User: The target is plasmid stabilization protein from Sphingomonas.

Target sequence: MKLVWTGRARTDLDRVWLFLAERDIALADGVTREIQLRCDRLVEFPRIAPTVTRDIRQWSMPNIGYVVTYTIDGDQIRIRRVHHAQEDRERA

Starting nanobody: QVQLVESGGGSVQAGGSLRLSCAASGRTIEDYYLAWFRQAPGKERENVAVIFYSGDLKYYAESVKGRFTISRDNAKNTVYLQMNSLKPEDTAVYYCAASDSVGRRMLKVPGMEYWGQGTQVTVSS

Backbone model:
Amino acid sequence: MKLVWTGRARTDLDRVWLFLAERDIALADGVTREIQLRCDRLVEFPRIAPTVTRDIRQWSMPNIGYVVTYTIDGDQIRIRRVHHAQEDRERA
Amino acid sequence: QVQLVESGGGSVQAGGSLRLSCAASGRTIEDYYLAWFRQAPGKERENVAVIFYSGDLKYYAESVKGRFTISRDNAKNTVYLQMNSLKPEDTAVYYCAASDSVGRRMLKVPGMEYWGQGTQVTVSS
């Protein structure tokens, strides 16, 4: 399995970094790195998160307060969106 | 891999302007986070500016905010740093840097995978 970040998801992560960096650059680096590292584990466990509609999966990260939306398209795991858990609370 | 070559450095009096260019080859800059760093004599290399993946989001070090502008031209595969109202404290070697990795420490030297050779900027009072 190959992990791919969509342009929308990369931009989402950049906005997370910029938002946090206004207050604490080390926090911004830590949170965005944790999100990236968690997503890398999907290569090993692609179906760890439940589907929320059709083939779209939502993976909650309650320890840092973010949710990742992804799909499995053939041999690719495509990270679609990253958003704050306050905006969308789905079961992990 | 991407190769980066800086140009546009030189000597200028305080209050002057310079534009640095960073020409990329091998890969399109649209796939990269791009940054300018600088290193003054006796100091550690520090971030000056970042242009993020979309090109619309940018970060500036507090010391250069309002004076420096990072931009890119995808058709020319080139990143620019427009430096206005230059001060003697801006004297440094300026480096272009890039990373294609998500979640890297963009303000830190280890967070950047590709580097240019650097171009000298000297600002005299």

All structures and binding effects here are computed, and none has been tested experimentally.

Numbering sequentially along each chain, binder Y53 in CDR2 rests against target G7 and R10 and has a backbone hydrogen bond with D14. Is Y53R worth making?

Model: Probably not; binding is predicted to fall. The arginine still meets target R10 but loses the other contacts, and the two positive charges probably repel.

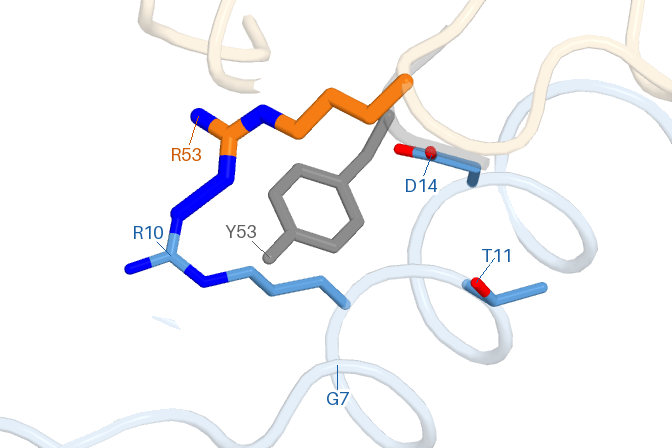
Y53R beside target G7, R10, T11 and D14, with the old side chain gray, the new one orange and target residues blue. In every panel, a dashed line is a polar contact in that particular model; the text goes by what most predictions agree on, which may be fewer bonds.

User: Binder S54 in CDR2 grazes target T11. True or false: S54Y changes binding very little.

Model: False; predicted binding deteriorates. The tyrosine reaches target G7, but binder Y53 loses its bond with target D14, suggesting that the added bulk displaces its neighbor.

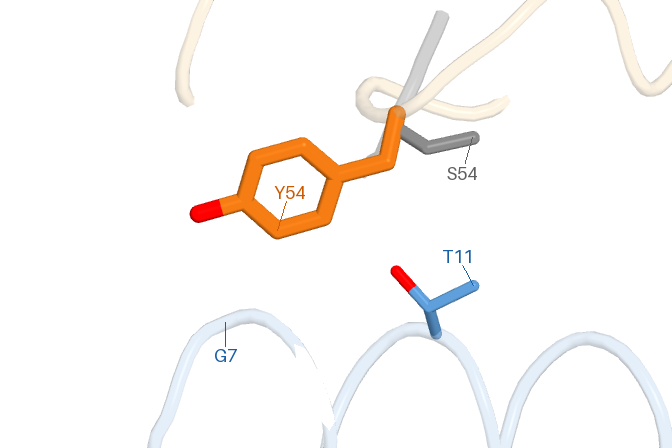
S54Y beside target G7 and T11.

User: Is Y33M+F52R+Y53T likely to make the binder stickier? Y33 in CDR1 and Y53 touch target R10, while F52 in CDR2 lies against target D14, W17 and L18.

Model: No, it is predicted to be far less sticky. This candidate has no reliable placement on the target. Removing three aromatic rings may be responsible, but their effects cannot be separated.

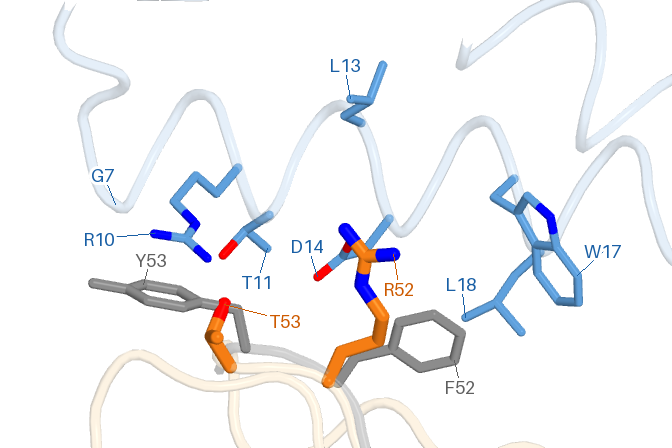
F52R+Y53T overlaid on the parent's pose, with target R10, D14, W17 and L18.

User: What about F52W alone, keeping a ring against target D14, W17 and L18? Worth it?

Model: Probably not; binding is predicted to fall sharply, with no dependable bound arrangement. The site may suit phenylalanine's shape too closely to accept a larger ring.

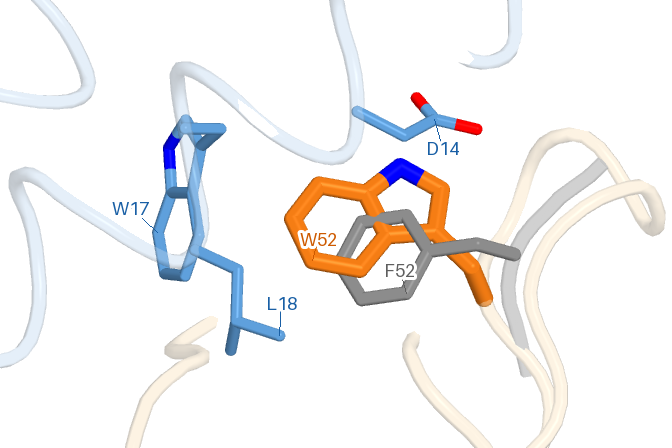
F52W beside target D14, W17 and L18.

User: Binder M106 in CDR3 only brushes target D14. True or false: M106P makes little difference.

Model: False; predicted binding improves, and this candidate becomes the parent. Proline settles against target W17. Its ring suits an aromatic face and may also stiffen the loop.

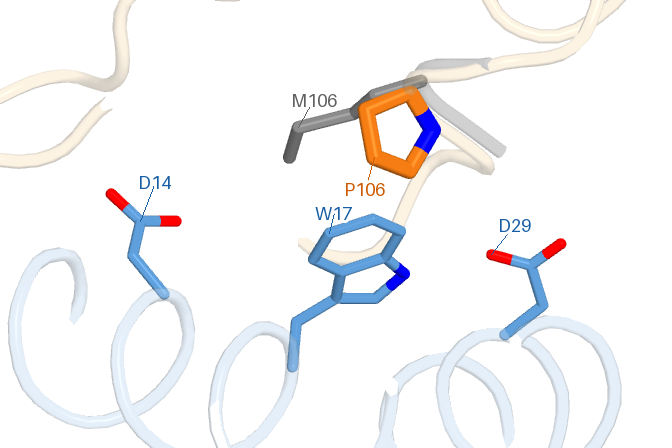
M106P beside target D14, W17 and D29.

User: Would Y53V+Y59V make this parent stickier? Y53 contacts target R10 and D14, and Y59 in CDR2 covers target W17, L18 and I25.

Model: No, it is expected to be much less sticky. Its placement is uncertain, though valines may be too short to cover what the tyrosines reach.

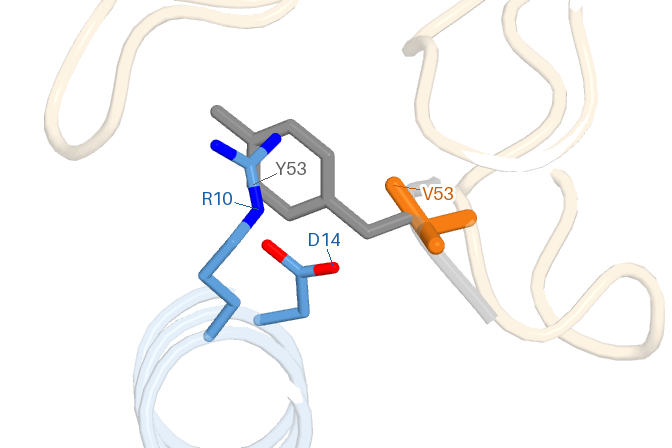
Y53V beside target R10 and D14.

User: Is F52K+Y53H worthwhile? It replaces the binder's rings lying against target R10, D14, W17 and L18.

Model: Probably not; a large loss is predicted. No trustworthy complex emerges to explain it, although charged lysine seems a poor substitute beside nonpolar target W17 and L18.

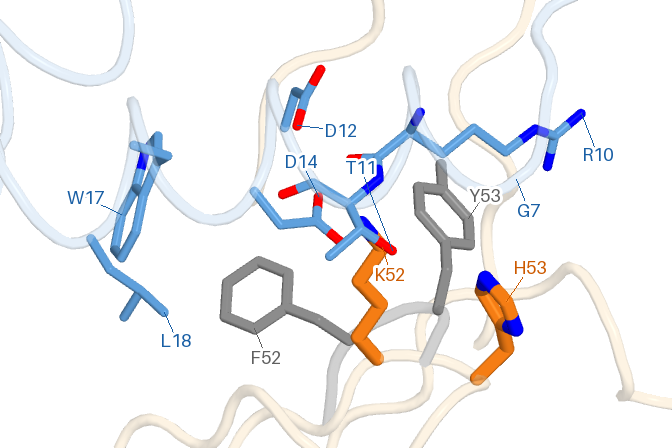
F52K+Y53H overlaid on the parent's pose, with target R10, D14, W17 and L18.

User: Binder Y53 meets target R10 and D14, L57 in CDR2 meets target D14, R15 and L18, and R105 in CDR3 meets target D29. True or false: Y53I+L57A+R105T hardly alters binding.

Model: False; computed binding deteriorates greatly, and the binder's position is unresolved. Shrinking three contacting side chains together plausibly removes too much surface.

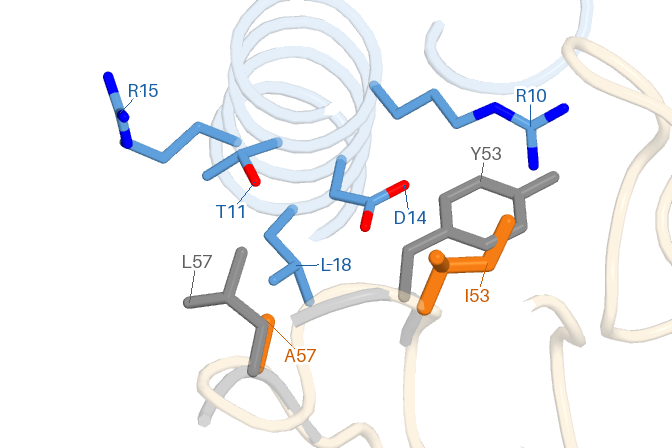
Y53I+L57A beside target R10, D14, R15 and L18.

User: Is S54T+K58M+Y59E in CDR2 likely to be stickier? S54 and K58 skim target T11 and L18 respectively, while Y59 covers target W17, L18 and I25.

Model: No, it is predicted to be far less sticky. The new contacts are uncertain, but glutamate would bring a charge to a hydrophobic patch, which could be costly.

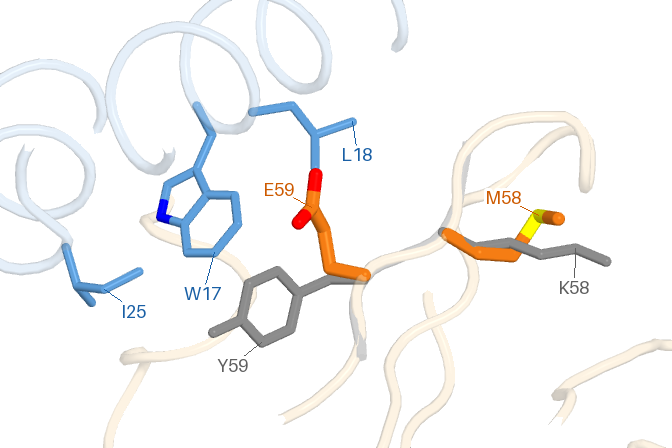
K58M+Y59E overlaid on the parent's pose, with target W17, L18 and I25.

User: Binder L57 leans on target D14, R15 and L18, K58 grazes target L18, and L107 in CDR3 touches target W17 and I25. Is L57S+K58G+L107I worth it?

Model: Probably not; predicted binding drops steeply. Serine makes no lasting contact, glycine still grazes L18, and isoleucine keeps only W17. Binder Y59, R105 and P106 lose target L18, D29 and W17 respectively. New hydrogen bonds from binder S101 to target Q36, and from binder G103 to target T32 and R33, apparently cannot replace that packing.

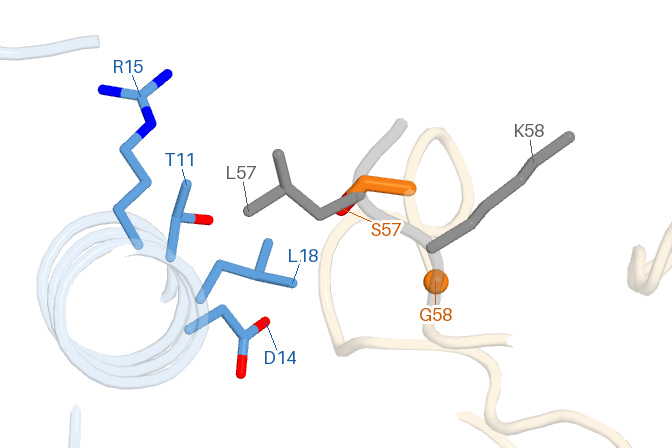
L57S+K58G beside target D14, R15 and L18.

User: True or false: Y53Q+L57E+R105S leaves binding about the same. The old residues contact target R10 and D14, the D14/R15/L18 patch, and D29, respectively.

Model: False; modeled binding deteriorates. Glutamine keeps target R10, glutamate touches L18 and forms a salt bridge with R15, and serine hydrogen-bonds to D29. However, the backbone bond with target D14 disappears and binder Y59 leaves target L18. Those losses may outweigh polar pairings, which must compete with water.

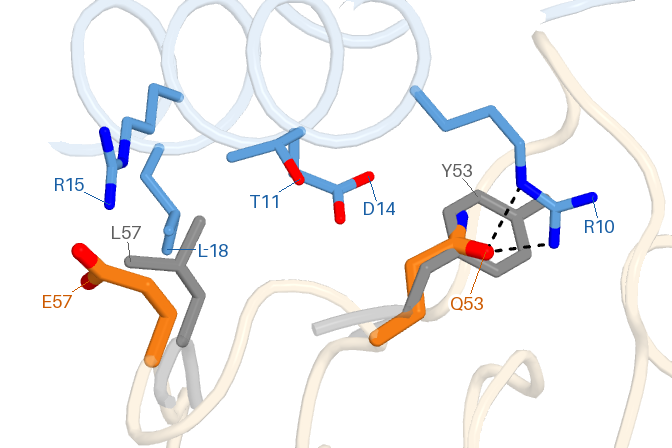
Y53Q+L57E beside target R10, D14, R15 and L18.

User: Would T28S+Y53R+G103I be stickier? T28 in CDR1 has no persistent contact, Y53 meets target R10 and D14, and G103 in CDR3 skims target L13, T32, R33 and Q36.

Model: No, much weaker binding is predicted. Serine stays uninvolved, while isoleucine gains target W17 and a backbone hydrogen bond with Q36. Arginine again sits near target R10, a likely liability given Y53R alone.

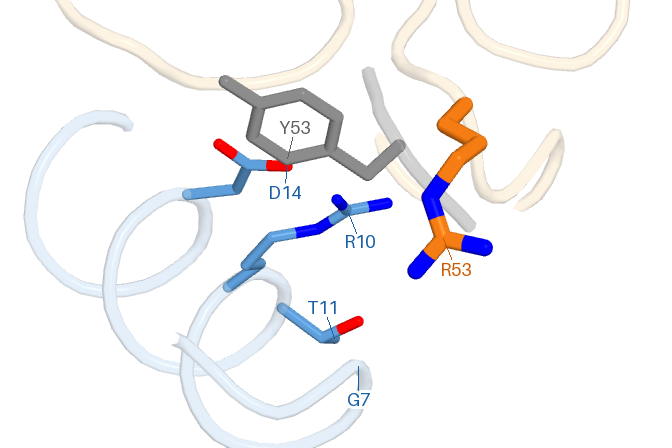
Y53R beside target G7, R10, T11 and D14.

User: In CDR3, R104 has no stable contact and R105 lies against target D29. Is R104T+R105A worth making?

Model: Probably, yes. A gain in binding is predicted, making this the parent. Threonine stays off the target, and alanine still touches D29. Binder K108 gains a salt bridge with target D29, and binder Y33 now touches and hydrogen-bonds to target D14. Less crowded positive charge may let the loop resettle, though neither mutation is tested alone.

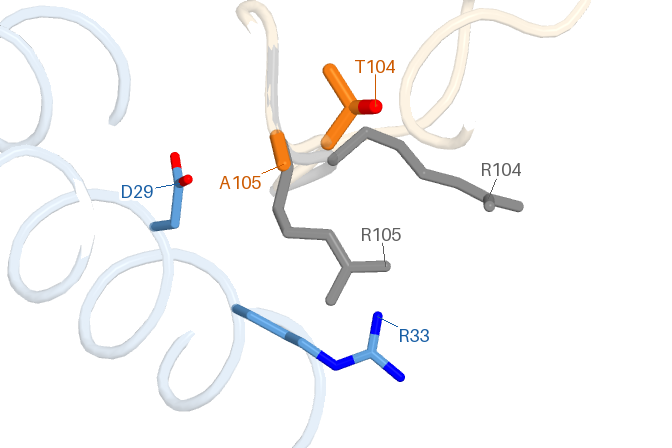
R104T+R105A beside target D29 and R33.

User: Binder D31 in CDR1 has a backbone hydrogen bond with target R10, and Y53 contacts target G7, R10 and D14. True or false: D31W+Y53G matters little.

Model: False; predicted binding deteriorates sharply. Tryptophan merely brushes target R10 and glycine holds no contact, so the binder probably loses much of its grip around that arginine.

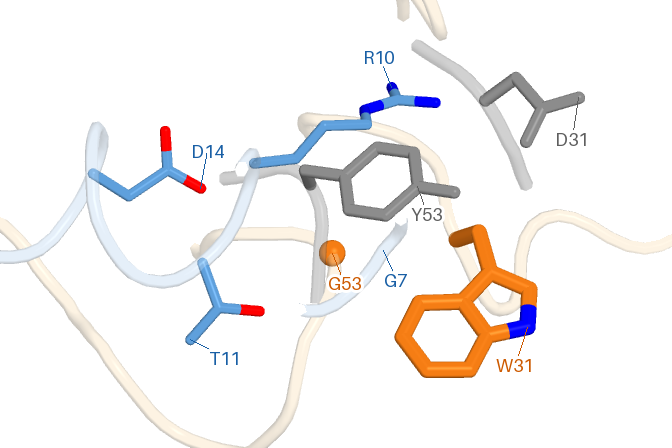
D31W+Y53G beside target G7, R10, T11 and D14.

User: Is Y53R+D100L+G103I likely to be stickier? Y53 contacts target G7, R10 and D14. In CDR3, D100 grazes target R10, and G103 skims target L13, T32, R33 and Q36.

Model: No, it is expected to be less sticky. Leucine and isoleucine gain backbone hydrogen bonds with target R10 and Q36 respectively. Isoleucine also meets target L13 and W17, and binder V102 reaches L13 too. But arginine faces R10's like charge, and binder A105 and K108 both lose target D29, which seems to outweigh the gains.

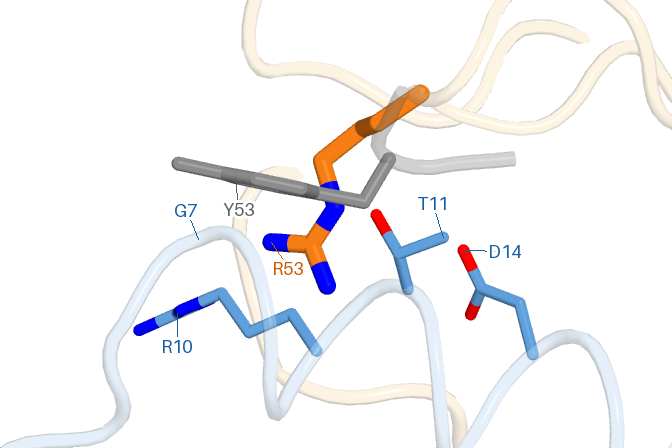
Y53R beside target G7, R10, T11 and D14.

User: Binder L57 touches target D14, R15 and L18, Y59 covers target W17 and L18, and V102 in CDR3 meets target W5, R10 and Q36. Is L57M+Y59W+V102A worthwhile?

Model: Probably not; a large fall is predicted. Methionine and tryptophan keep the old partners, with methionine adding target T11. Alanine retains W5 and has a backbone hydrogen bond with Q36 but loses R10, while binder A105 leaves target D29. These modest changes do not explain the size of the drop.

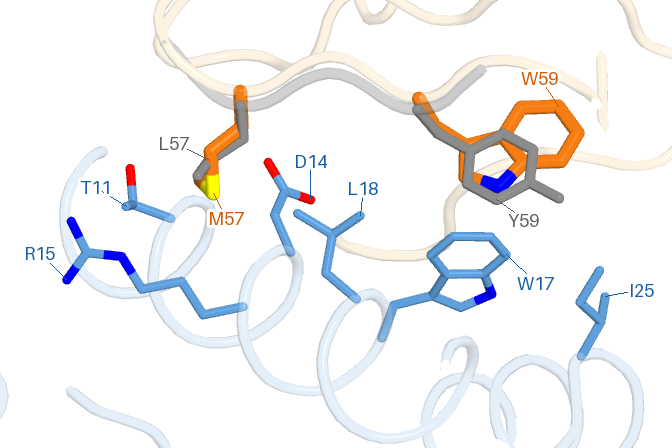
L57M+Y59W beside target T11, D14, R15, W17 and L18.

User: True or false: D31E+L57N+Y59I has little effect. D31 has its backbone bond with target R10, while L57 and Y59 together cover target D14, R15, W17 and L18.

Model: False; computed binding deteriorates greatly. Glutamate only grazes target R10 and asparagine keeps just L18, although isoleucine retains W17 and L18. The lost bond and reduced coverage may both contribute.

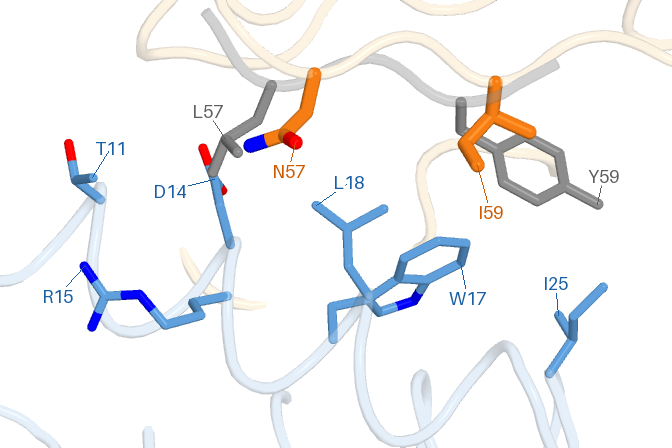
L57N+Y59I beside target D14, R15, W17 and L18.

User: Would V102P+G103I+A105R make the binder stickier? V102 meets target W5, R10 and Q36, G103 skims target L13, T32, R33 and Q36, and A105 touches target D29.

Model: Yes, it is predicted to be stickier, and it becomes the parent. Proline keeps only target W5, and the restored arginine touches D29. Isoleucine nestles against target L13, W17 and T32, with a backbone hydrogen bond to Q36. Binder D100 and S101 gain backbone bonds with target R10, while binder Y33 loses target D14. Isoleucine plausibly fills space that glycine leaves empty, a benefit Y53R may mask in earlier candidates, but no variant isolates it.

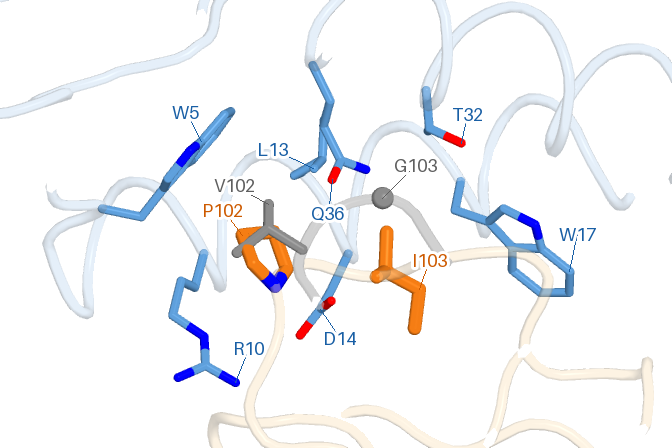
V102P+G103I beside target W5, R10, L13, W17, T32 and Q36.

User: Binder Y33 and CDR3's S99 now just brush target R10, while Y53 contacts target G7, R10 and D14. Is Y33T+Y53R+S99R worth it?

Model: Probably not; binding is predicted to fall sharply. Threonine grazes target D14, binder R99 finds no lasting partner, and binder I103 loses target T32. Binder R53 presses against target R10, again suggesting repulsion.

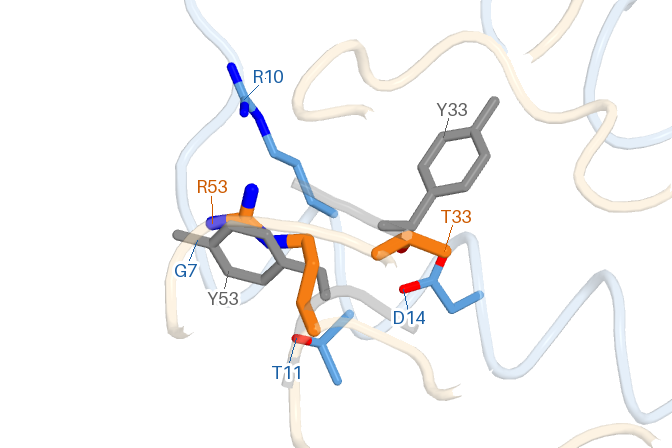
Y33T+Y53R beside target G7, R10, T11 and D14.

User: Which design comes out best, and what does this target want?

Model: The best carries V102P+G103I+R104T+M106P. It is predicted to bind far better than the start, with a confidently modeled interface.

Final sequence: QVQLVESGGGSVQAGGSLRLSCAASGRTIEDYYLAWFRQAPGKERENVAVIFYSGDLKYYAESVKGRFTISRDNAKNTVYLQMNSLKPEDTAVYYCAASDSPITRPLKVPGMEYWGQGTQVTVSS

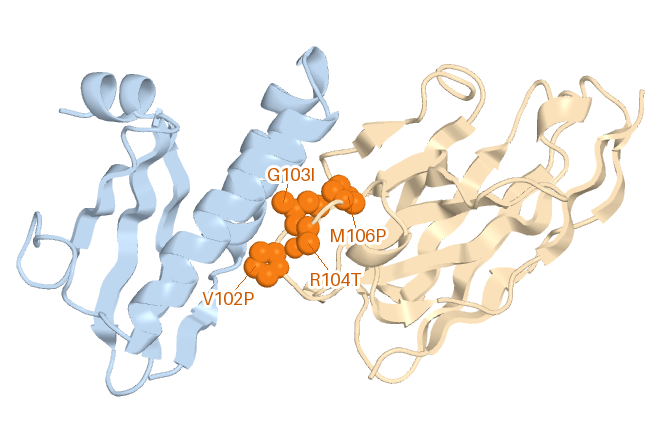
The final complex, with the target pale blue, the binder pale orange and side chains that differ from the start as orange spheres.

The predictions favor aromatic and nonpolar coverage of the target helix running through G7 to L18. In CDR2, that means binder F52 against target D14, W17 and L18, Y53 against target G7 and R10, L57 across target D14, R15 and L18, and Y59 over target W17, L18 and I25. Single mutations support keeping F52 and Y53, whereas the evidence for L57 and Y59 comes from combinations.

In CDR3, they favor compact nonpolar side chains: P102 on target W5, with I103, P106 and L107 around target W17. Only P106 shows its benefit in isolation. Backbone hydrogen bonds from binder D31, D100 and S101 to target R10, and binder K108's salt bridge with target D29, complement this packing.

They disfavor arginine at binder position 53 beside target R10, extra bulk at 52 or 54, and combinations that trade CDR2's rings and leucine for small or polar residues, even when new hydrogen bonds or a salt bridge appear.